# Mutating a nanobody against a Cellvibrio LysM protein

The target is peptidoglycan-binding LysM from Cellvibrio sp. PSBB006.

Target sequence: MIQFSIKPRLCVLAAKEEVCRDELEVTWAAEEARSLCLYQSGESMPLRCWENQTQGAYQFNITASTSVDFHLREEEGTQALGSEVFEVVYDQKKFRKQRRNPWSFF

Starting nanobody, numbered sequentially rather than by an antibody scheme: QVQLVESGGGSVQAGGSLRLSCAASGNVSNIGWMGWFRQGPGKEREGVASIRRRKGTIYYTDSVKGRFTISQDNAKNTIYLQMNSLKPEDTAMYFCAGLPPAAPWSRDPSEWPYWGRGTQVTVSS

Folding the sequences together gives this model.
Amino acid sequence: MIQFSIKPRLCVLAAKEEVCRDELEVTWAAEEARSLCLYQSGESMPLRCWENQTQGAYQFNITASTSVDFHLREEEGTQALGSEVFEVVYDQKKFRKQRRNPWSFF
Amino acid sequence: QVQLVESGGGSVQAGGSLRLSCAASGNVSNIGWMGWFRQGPGKEREGVASIRRRKGTIYYTDSVKGRFTISQDNAKNTIYLQMNSLKPEDTAMYFCAGLPPAAPWSRDPSEWPYWGRGTQVTVSS
Repeated sequence: MIQFSIKPRLCVLAAKEEVCRDELEVTWAAEEARSLCLYQSGESMPLRCWENQTQGAYQFNITASTSVDFHLREEEGTQALGSEVFEVVYDQKKFRKQRRNPWSFF
Repeated sequence: QVQLVESGGGSVQAGGSLRLSCAASGNVSNIGWMGWFRQGPGKEREGVASIRRRKGTIYYTDSVKGRFTISQDNAKNTIYLQMNSLKPEDTAMYFCAGLPPAAPWSRDPSEWPYWGRGTQVTVSS
């Protein structure tokens, strides 16, 4: 079992913005050593690979106008072992998120 | 102290072929991956193809897959790029790059420490 996550997971474009620009951090962890590569889905060349590790992290800059999927594969494999989405949403008034209630914090 | 020297660039009409070579010298034991990057006019440097010297693992960028073939001759510490079915979009300065064995592979050219001077490839329509 592989734990795979990205941060941040969401970008909300304002009406005047055409692209999201952000720094993503990808992290993964496994119970035993793996040789894995990170891919942007639909591309044949990986972004980053790790050899014989139980965990990995990678930070990179992204520019995106639509949502972007990422996945991990074993170095010689073709099957995705985990999948995450950097989601791009266009801000209209009804998509604006409410502020948290101040008395309910963690 | 690693040196990389490219050769084989030139001008060719669309549909033609070229073969690039990159010879490594110096402390070649400190090279685990070798690869080709390119930089077209007004564009950022991008990865084209990479090969892992010991295991032979190969990656290609999508725009060249099926047309370009990377290979190696480890007795000569040399990699090659056979470039077939060339298109005007392939016009670029092509650079050889190297990555130490302990370094994680990355698409980002800023993480590769060893570079050649480049060889120009020009494809006319």

All structures and outcomes here are computed, not measured, so real binding may differ.

## R107->N

The binder's R107, in CDR3, forms a salt bridge with target E43, hydrogen bonds to the backbone of M45 and P46, and rests against M45 and L47. Its own backbone pairs with that of L47. Does R107->N favour binding or disfavour it? The prediction is that it disfavours it.

Asparagine keeps the packing and backbone pairing but loses the other bonds. Binder D62 also now faces the like charge of target E43, which suggests that arginine helps two acids sit together.

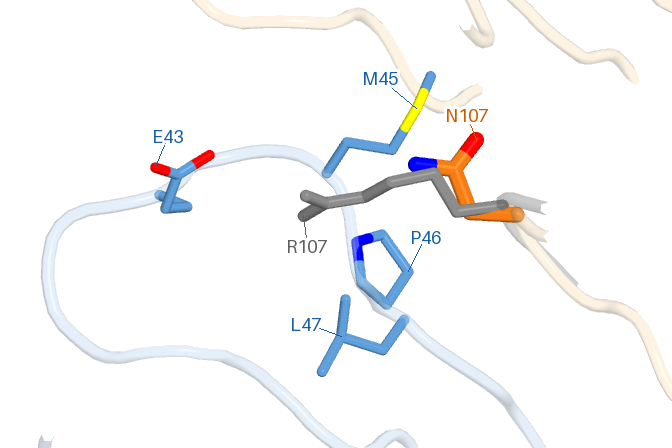
R107->N, with the old side chain in gray, the new one in orange, and target E43, M45, P46 and L47 in blue. The close-ups each come from a single predicted structure, whose polar contacts are dashed; only those that persist from model to model count as bonds in the text.

## T57->V + R107->H

This variant changes R107 along with the binder's T57, a CDR2 residue with no stable target contact. Is binding impaired by T57->V + R107->H? Yes, predicted binding is impaired.

Valine touches target E76, while histidine holds on to L47 and hydrogen bonds to Y58. The lost E43 salt bridge is a plausible cause, though the two mutations can't be separated.

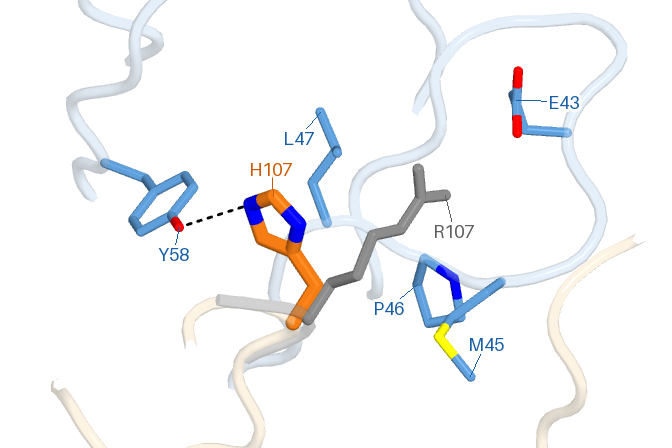
R107->H beside target E43, M45, P46, L47 and Y58.

## S106->T

The binder's S106, in CDR3, only grazes target L47, R48 and Y58. Would S106->T disrupt binding? No, modelled binding looks undisturbed, and the baseline keeps serine.

Threonine makes the same faint contacts. The salt bridge from binder E111 to target R48 disappears at no evident cost.

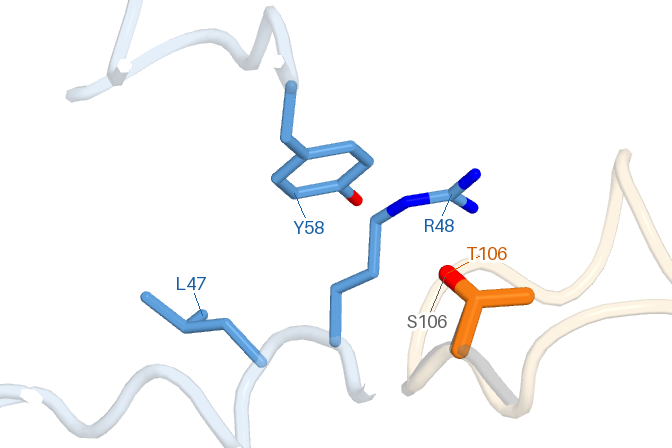
S106->T near target L47, R48 and Y58.

## R107->L

Leucine offers a purely hydrophobic replacement for the arginine that lies against target M45 and L47. Would you expect R107->L to destabilise the complex? Yes, the complex is predicted to be less stable.

The packing and backbone pairing survive, and binder W105 gains contact with target L47. That apparently can't replace arginine's polar bonds, and binder D62 again meets the charge of target E43.

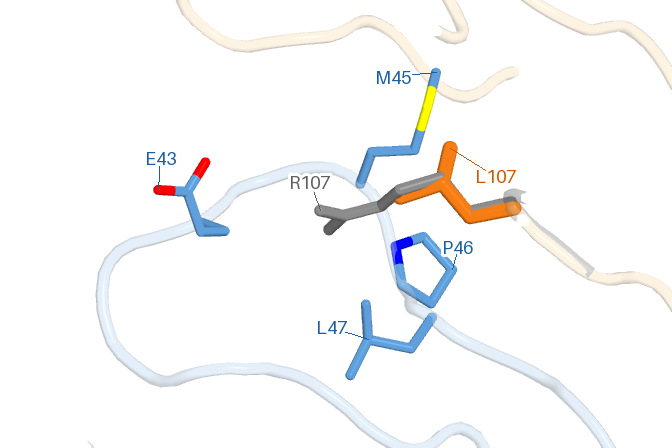
R107->L with target E43, M45, P46 and L47.

## R107->F

Here an aromatic ring replaces the arginine that reaches target E43. True or false: R107->F would outperform the baseline. False, it is predicted to underperform by a wide margin.

The nanobody can't be placed reliably on the target, so there are no contacts to read. A rigid, uncharged ring may simply fit this spot poorly.

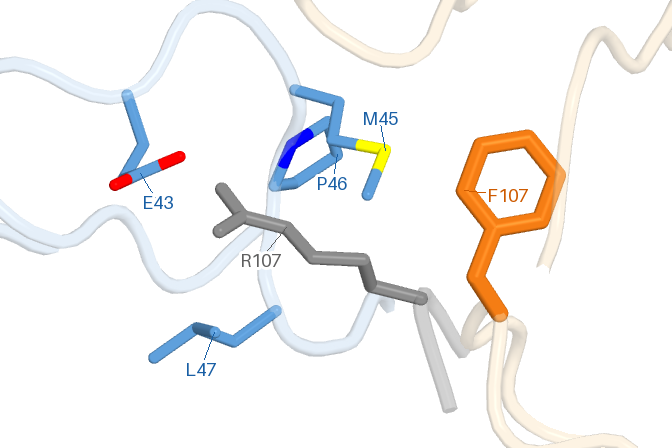
R107->F and target E43, M45, P46 and L47.

## R107->E

This mutation reverses the charge on the binder's side of the salt bridge with target E43. Does R107->E favour binding or disfavour it? It strongly disfavours it in the prediction.

Again no dependable binding arrangement emerges. Repulsion is a reasonable guess, since glutamate would add another acid near target E43 and binder D62.

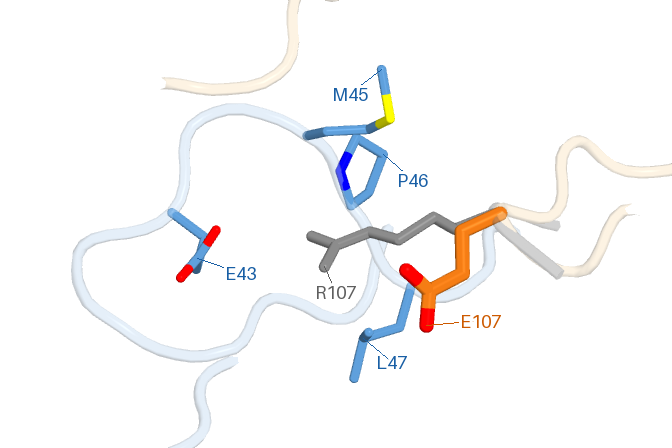
R107->E and target E43, M45, P46 and L47.

## Y59->Q + R107->K

The binder's Y59, in CDR2, lies against target M45 and P46, the same residues whose backbone R107 bonds to. Is binding impaired by Y59->Q + R107->K? Yes, computed binding is severely impaired.

Lysine keeps the E43 salt bridge but loses the hydrogen bonds to M45 and P46, and glutamine touches only P46. Either mutation could be responsible, but preserving the charge isn't enough for this pair.

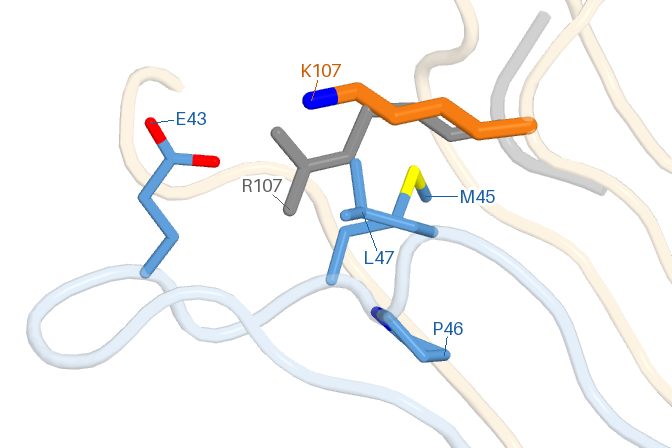
R107->K beside target E43, M45, P46 and L47.

## P104->D

The binder's P104, in CDR3, leans on target R48. Would P104->D disrupt binding? No, it enhances predicted binding, and this variant becomes the baseline.

Aspartate forms a salt bridge with target R48, contacts W50 and hydrogen bonds to Q53. Binder W105 also settles against R48. The gain plausibly comes from polar bonds that proline's side chain cannot make.

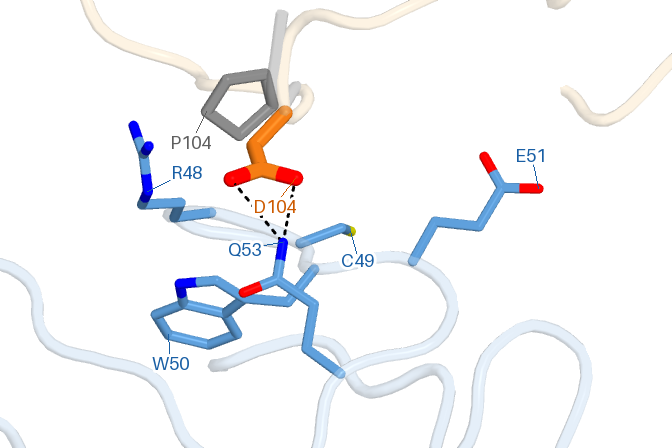
P104->D with target R48, C49, W50, E51 and Q53.

## R107->M

With D104 in place, binder R107 still bonds to target E43 and the nearby backbone. Would you expect R107->M to destabilise the complex? Yes, the modelled complex is destabilised.

Methionine lies along target M45 and L47 but offers E43 no countercharge, and binder D104 loses its bond to target Q53. A long, flexible side chain seems to cover only part of arginine's job.

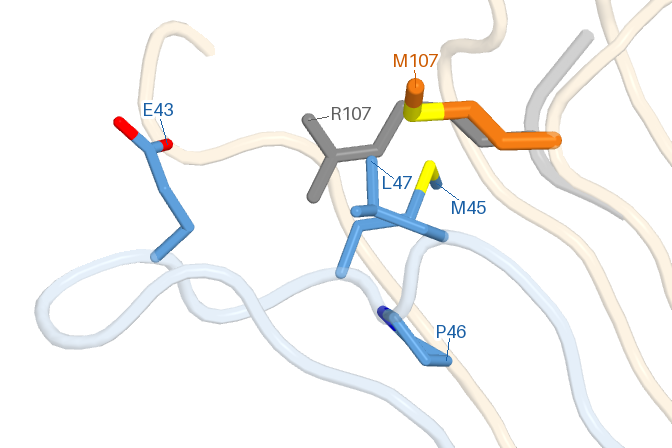
R107->M near target E43, M45, P46 and L47.

## D104->P + E111->Q

The binder's CDR3 acids D104 and E111 both form salt bridges with target R48. True or false: D104->P + E111->Q would outperform the baseline. False, it is expected to underperform.

Proline still touches R48, but glutamine makes no lasting contact, and both bridges are gone. Undoing the earlier gain at 104 could explain the drop, so the share due to E111->Q is unclear.

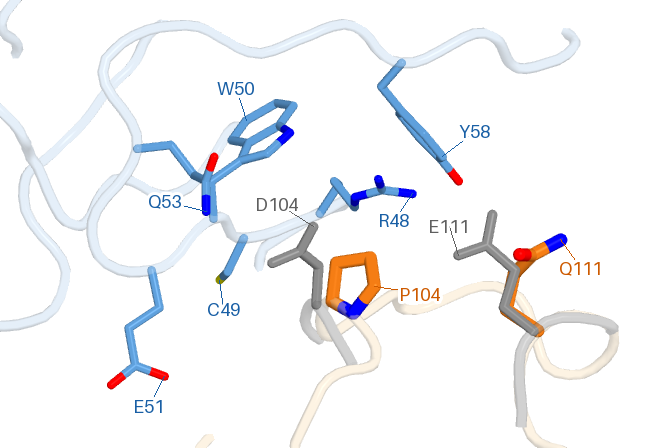
D104->P + E111->Q with target R48, C49, W50, E51, Q53 and Y58.

## R107->F with D104 in place

Phenylalanine again replaces the binder's partner for target E43, this time in the updated baseline. Does R107->F favour binding or disfavour it here? It heavily disfavours predicted binding.

As before, no trustworthy complex appears. The contacts at 104 evidently can't compensate.

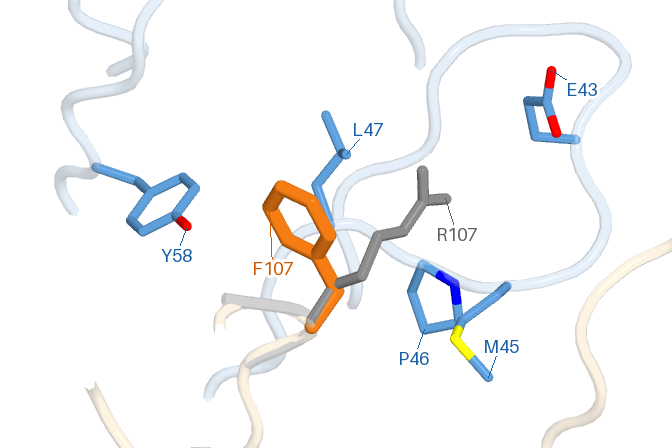
R107->F and target E43, M45, P46, L47 and Y58.

## R107->S

Serine is polar but much shorter than the arginine that stretches to target E43. Is binding impaired by R107->S? Yes, it is predicted to weaken.

Serine touches target M45, hydrogen bonds to the P46 backbone and keeps the pairing with L47. The missing bonds to E43 and the M45 backbone, along with reduced packing, probably account for the loss.

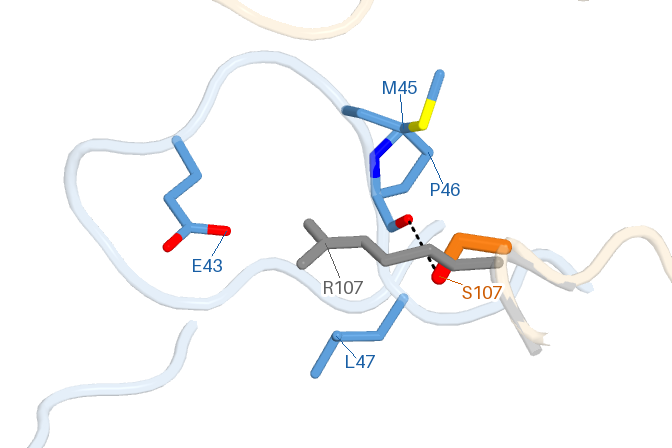
R107->S beside target E43, M45, P46 and L47.

## W105->F

The binder's W105, in CDR3, covers target M45, P46, R48 and C49, and pairs backbones with C49. Would W105->F disrupt binding? No, computed binding looks about the same, and the baseline stays.

The smaller ring keeps M45, P46 and C49, backbone bond included. Binder R107 loses its bond to target P46, which suggests that this bond is dispensable.

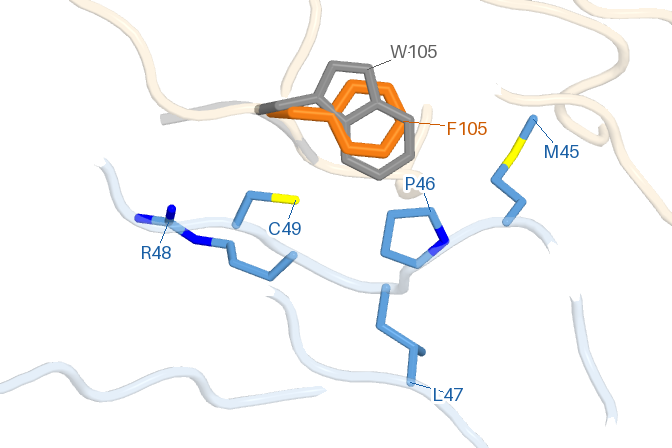
W105->F with target M45, P46, L47, R48 and C49.

## W105->Y

Tyrosine now replaces the same tryptophan over target M45, P46, R48 and C49. Would you expect W105->Y to destabilise the complex? No, predicted stability holds level, and the baseline is unchanged.

Tyrosine retains only P46 and C49, with the backbone bond intact. Those contacts, shared by all three aromatic residues, may be the ones that count.

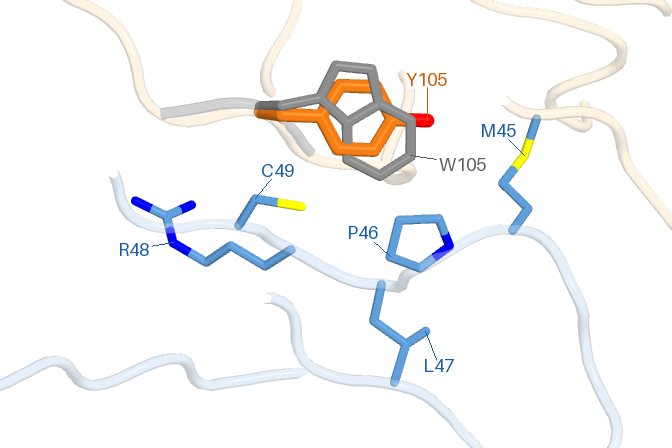
W105->Y near target M45, P46, L47, R48 and C49.

## S106->G + R107->I

Binder S106 skims target L47, R48 and Y58, while its neighbour R107 holds target E43. True or false: S106->G + R107->I would outperform the baseline. False, its predicted binding is weaker.

Glycine hardly contacts the target. Isoleucine sits against M45 and L47 but leaves target E43 facing binder D62 without a countercharge. The earlier variants point to arginine's removal as the likelier cause.

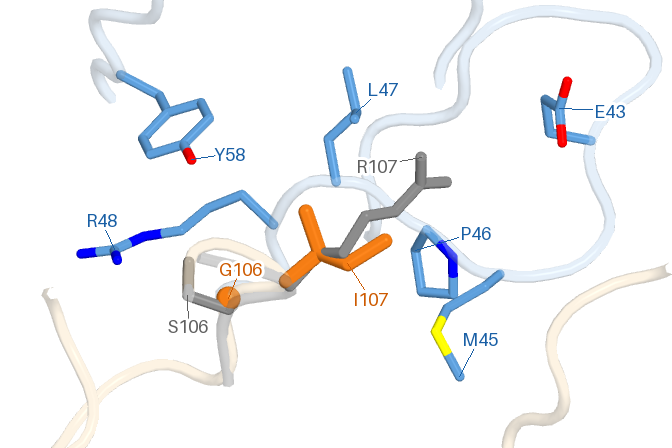
S106->G + R107->I with target E43, M45, P46, L47, R48 and Y58.

## S106->G

This variant keeps R107 and removes only the serine side chain near target L47, R48 and Y58. Does S106->G favour binding or disfavour it? Neither, the prediction suggests, so it isn't carried forward.

Glycine still brushes target L47 and R48, and binder E111 gains a hydrogen bond to target Y58. The tie supports blaming R107->I for the previous loss.

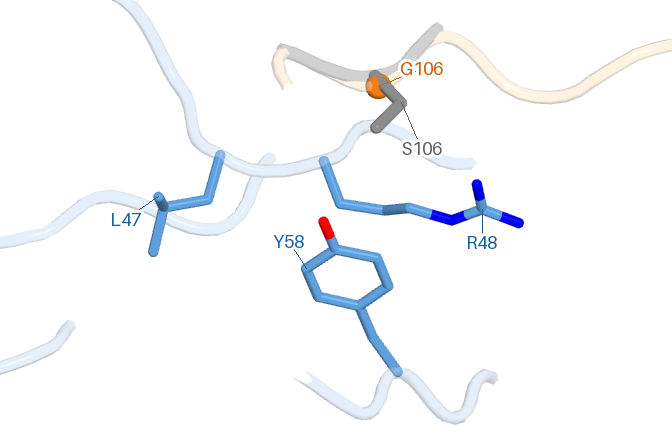
S106->G beside target L47, R48 and Y58.

## W105->Y + S106->I

Tyrosine again replaces the tryptophan over target P46 and C49, while isoleucine replaces the serine that scarcely reaches R48 and Y58. Is binding impaired by W105->Y + S106->I? Not at all; predicted binding is enhanced, and both mutations join the baseline.

Tyrosine keeps P46 and C49, and isoleucine now packs against R48 and Y58. Because W105->Y alone ties, this new packing is the likely source of the gain, though isoleucine isn't tested alone. The improvement comes even though binder D104 loses its bonds to target R48 and Q53 and sits near the like charge of E51.

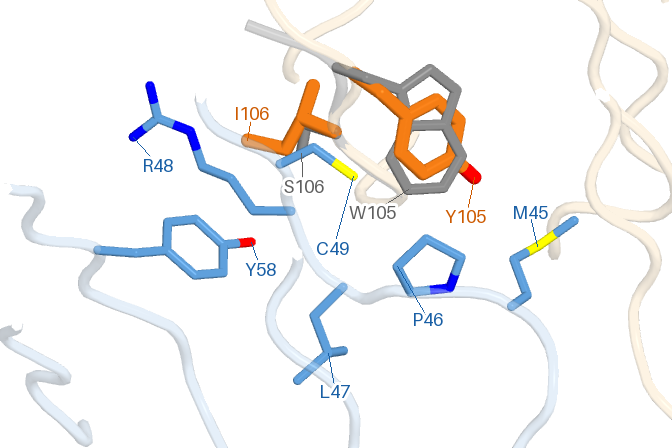
W105->Y + S106->I with target M45, P46, L47, R48, C49 and Y58.

## What this target wants from a binder

The best design by predicted binding carries P104->D + W105->Y + S106->I: QVQLVESGGGSVQAGGSLRLSCAASGNVSNIGWMGWFRQGPGKEREGVASIRRRKGTIYYTDSVKGRFTISQDNAKNTIYLQMNSLKPEDTAMYFCAGLPPAADYIRDPSEWPYWGRGTQVTVSS

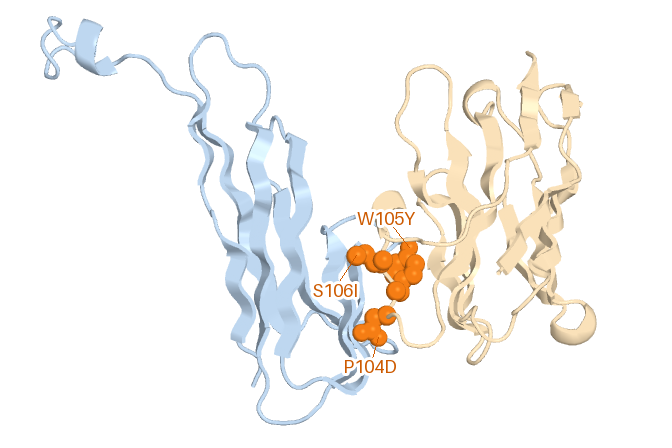
The final complex, with the target in pale blue, the binder in pale orange and the mutated side chains as orange spheres.

The predictions favour a CDR3 that runs along the target's strand, with binder positions 105 and 107 pairing backbones with target C49 and L47. Above all they favour arginine at 107, which combines packing, a salt bridge to target E43 and a hydrogen bond to the M45 backbone.

At binder position 104 they prefer aspartate to proline, although its partners shift. Position 105 accepts tryptophan, phenylalanine or tyrosine. Small residues at 106 are interchangeable, while isoleucine, alongside Y105, does better.

Around this core, binder R52 and K55 form salt bridges with target E51, binder Y59 covers target M45, P46 and C49, and binder D62 and K65 hydrogen bond to target S44. None of these is mutated alone, so their individual worth is unknown.

The clearest thing to avoid is replacing R107. Every variant that does so is predicted to bind worse, most sharply with phenylalanine, glutamate, or lysine combined with Y59->Q.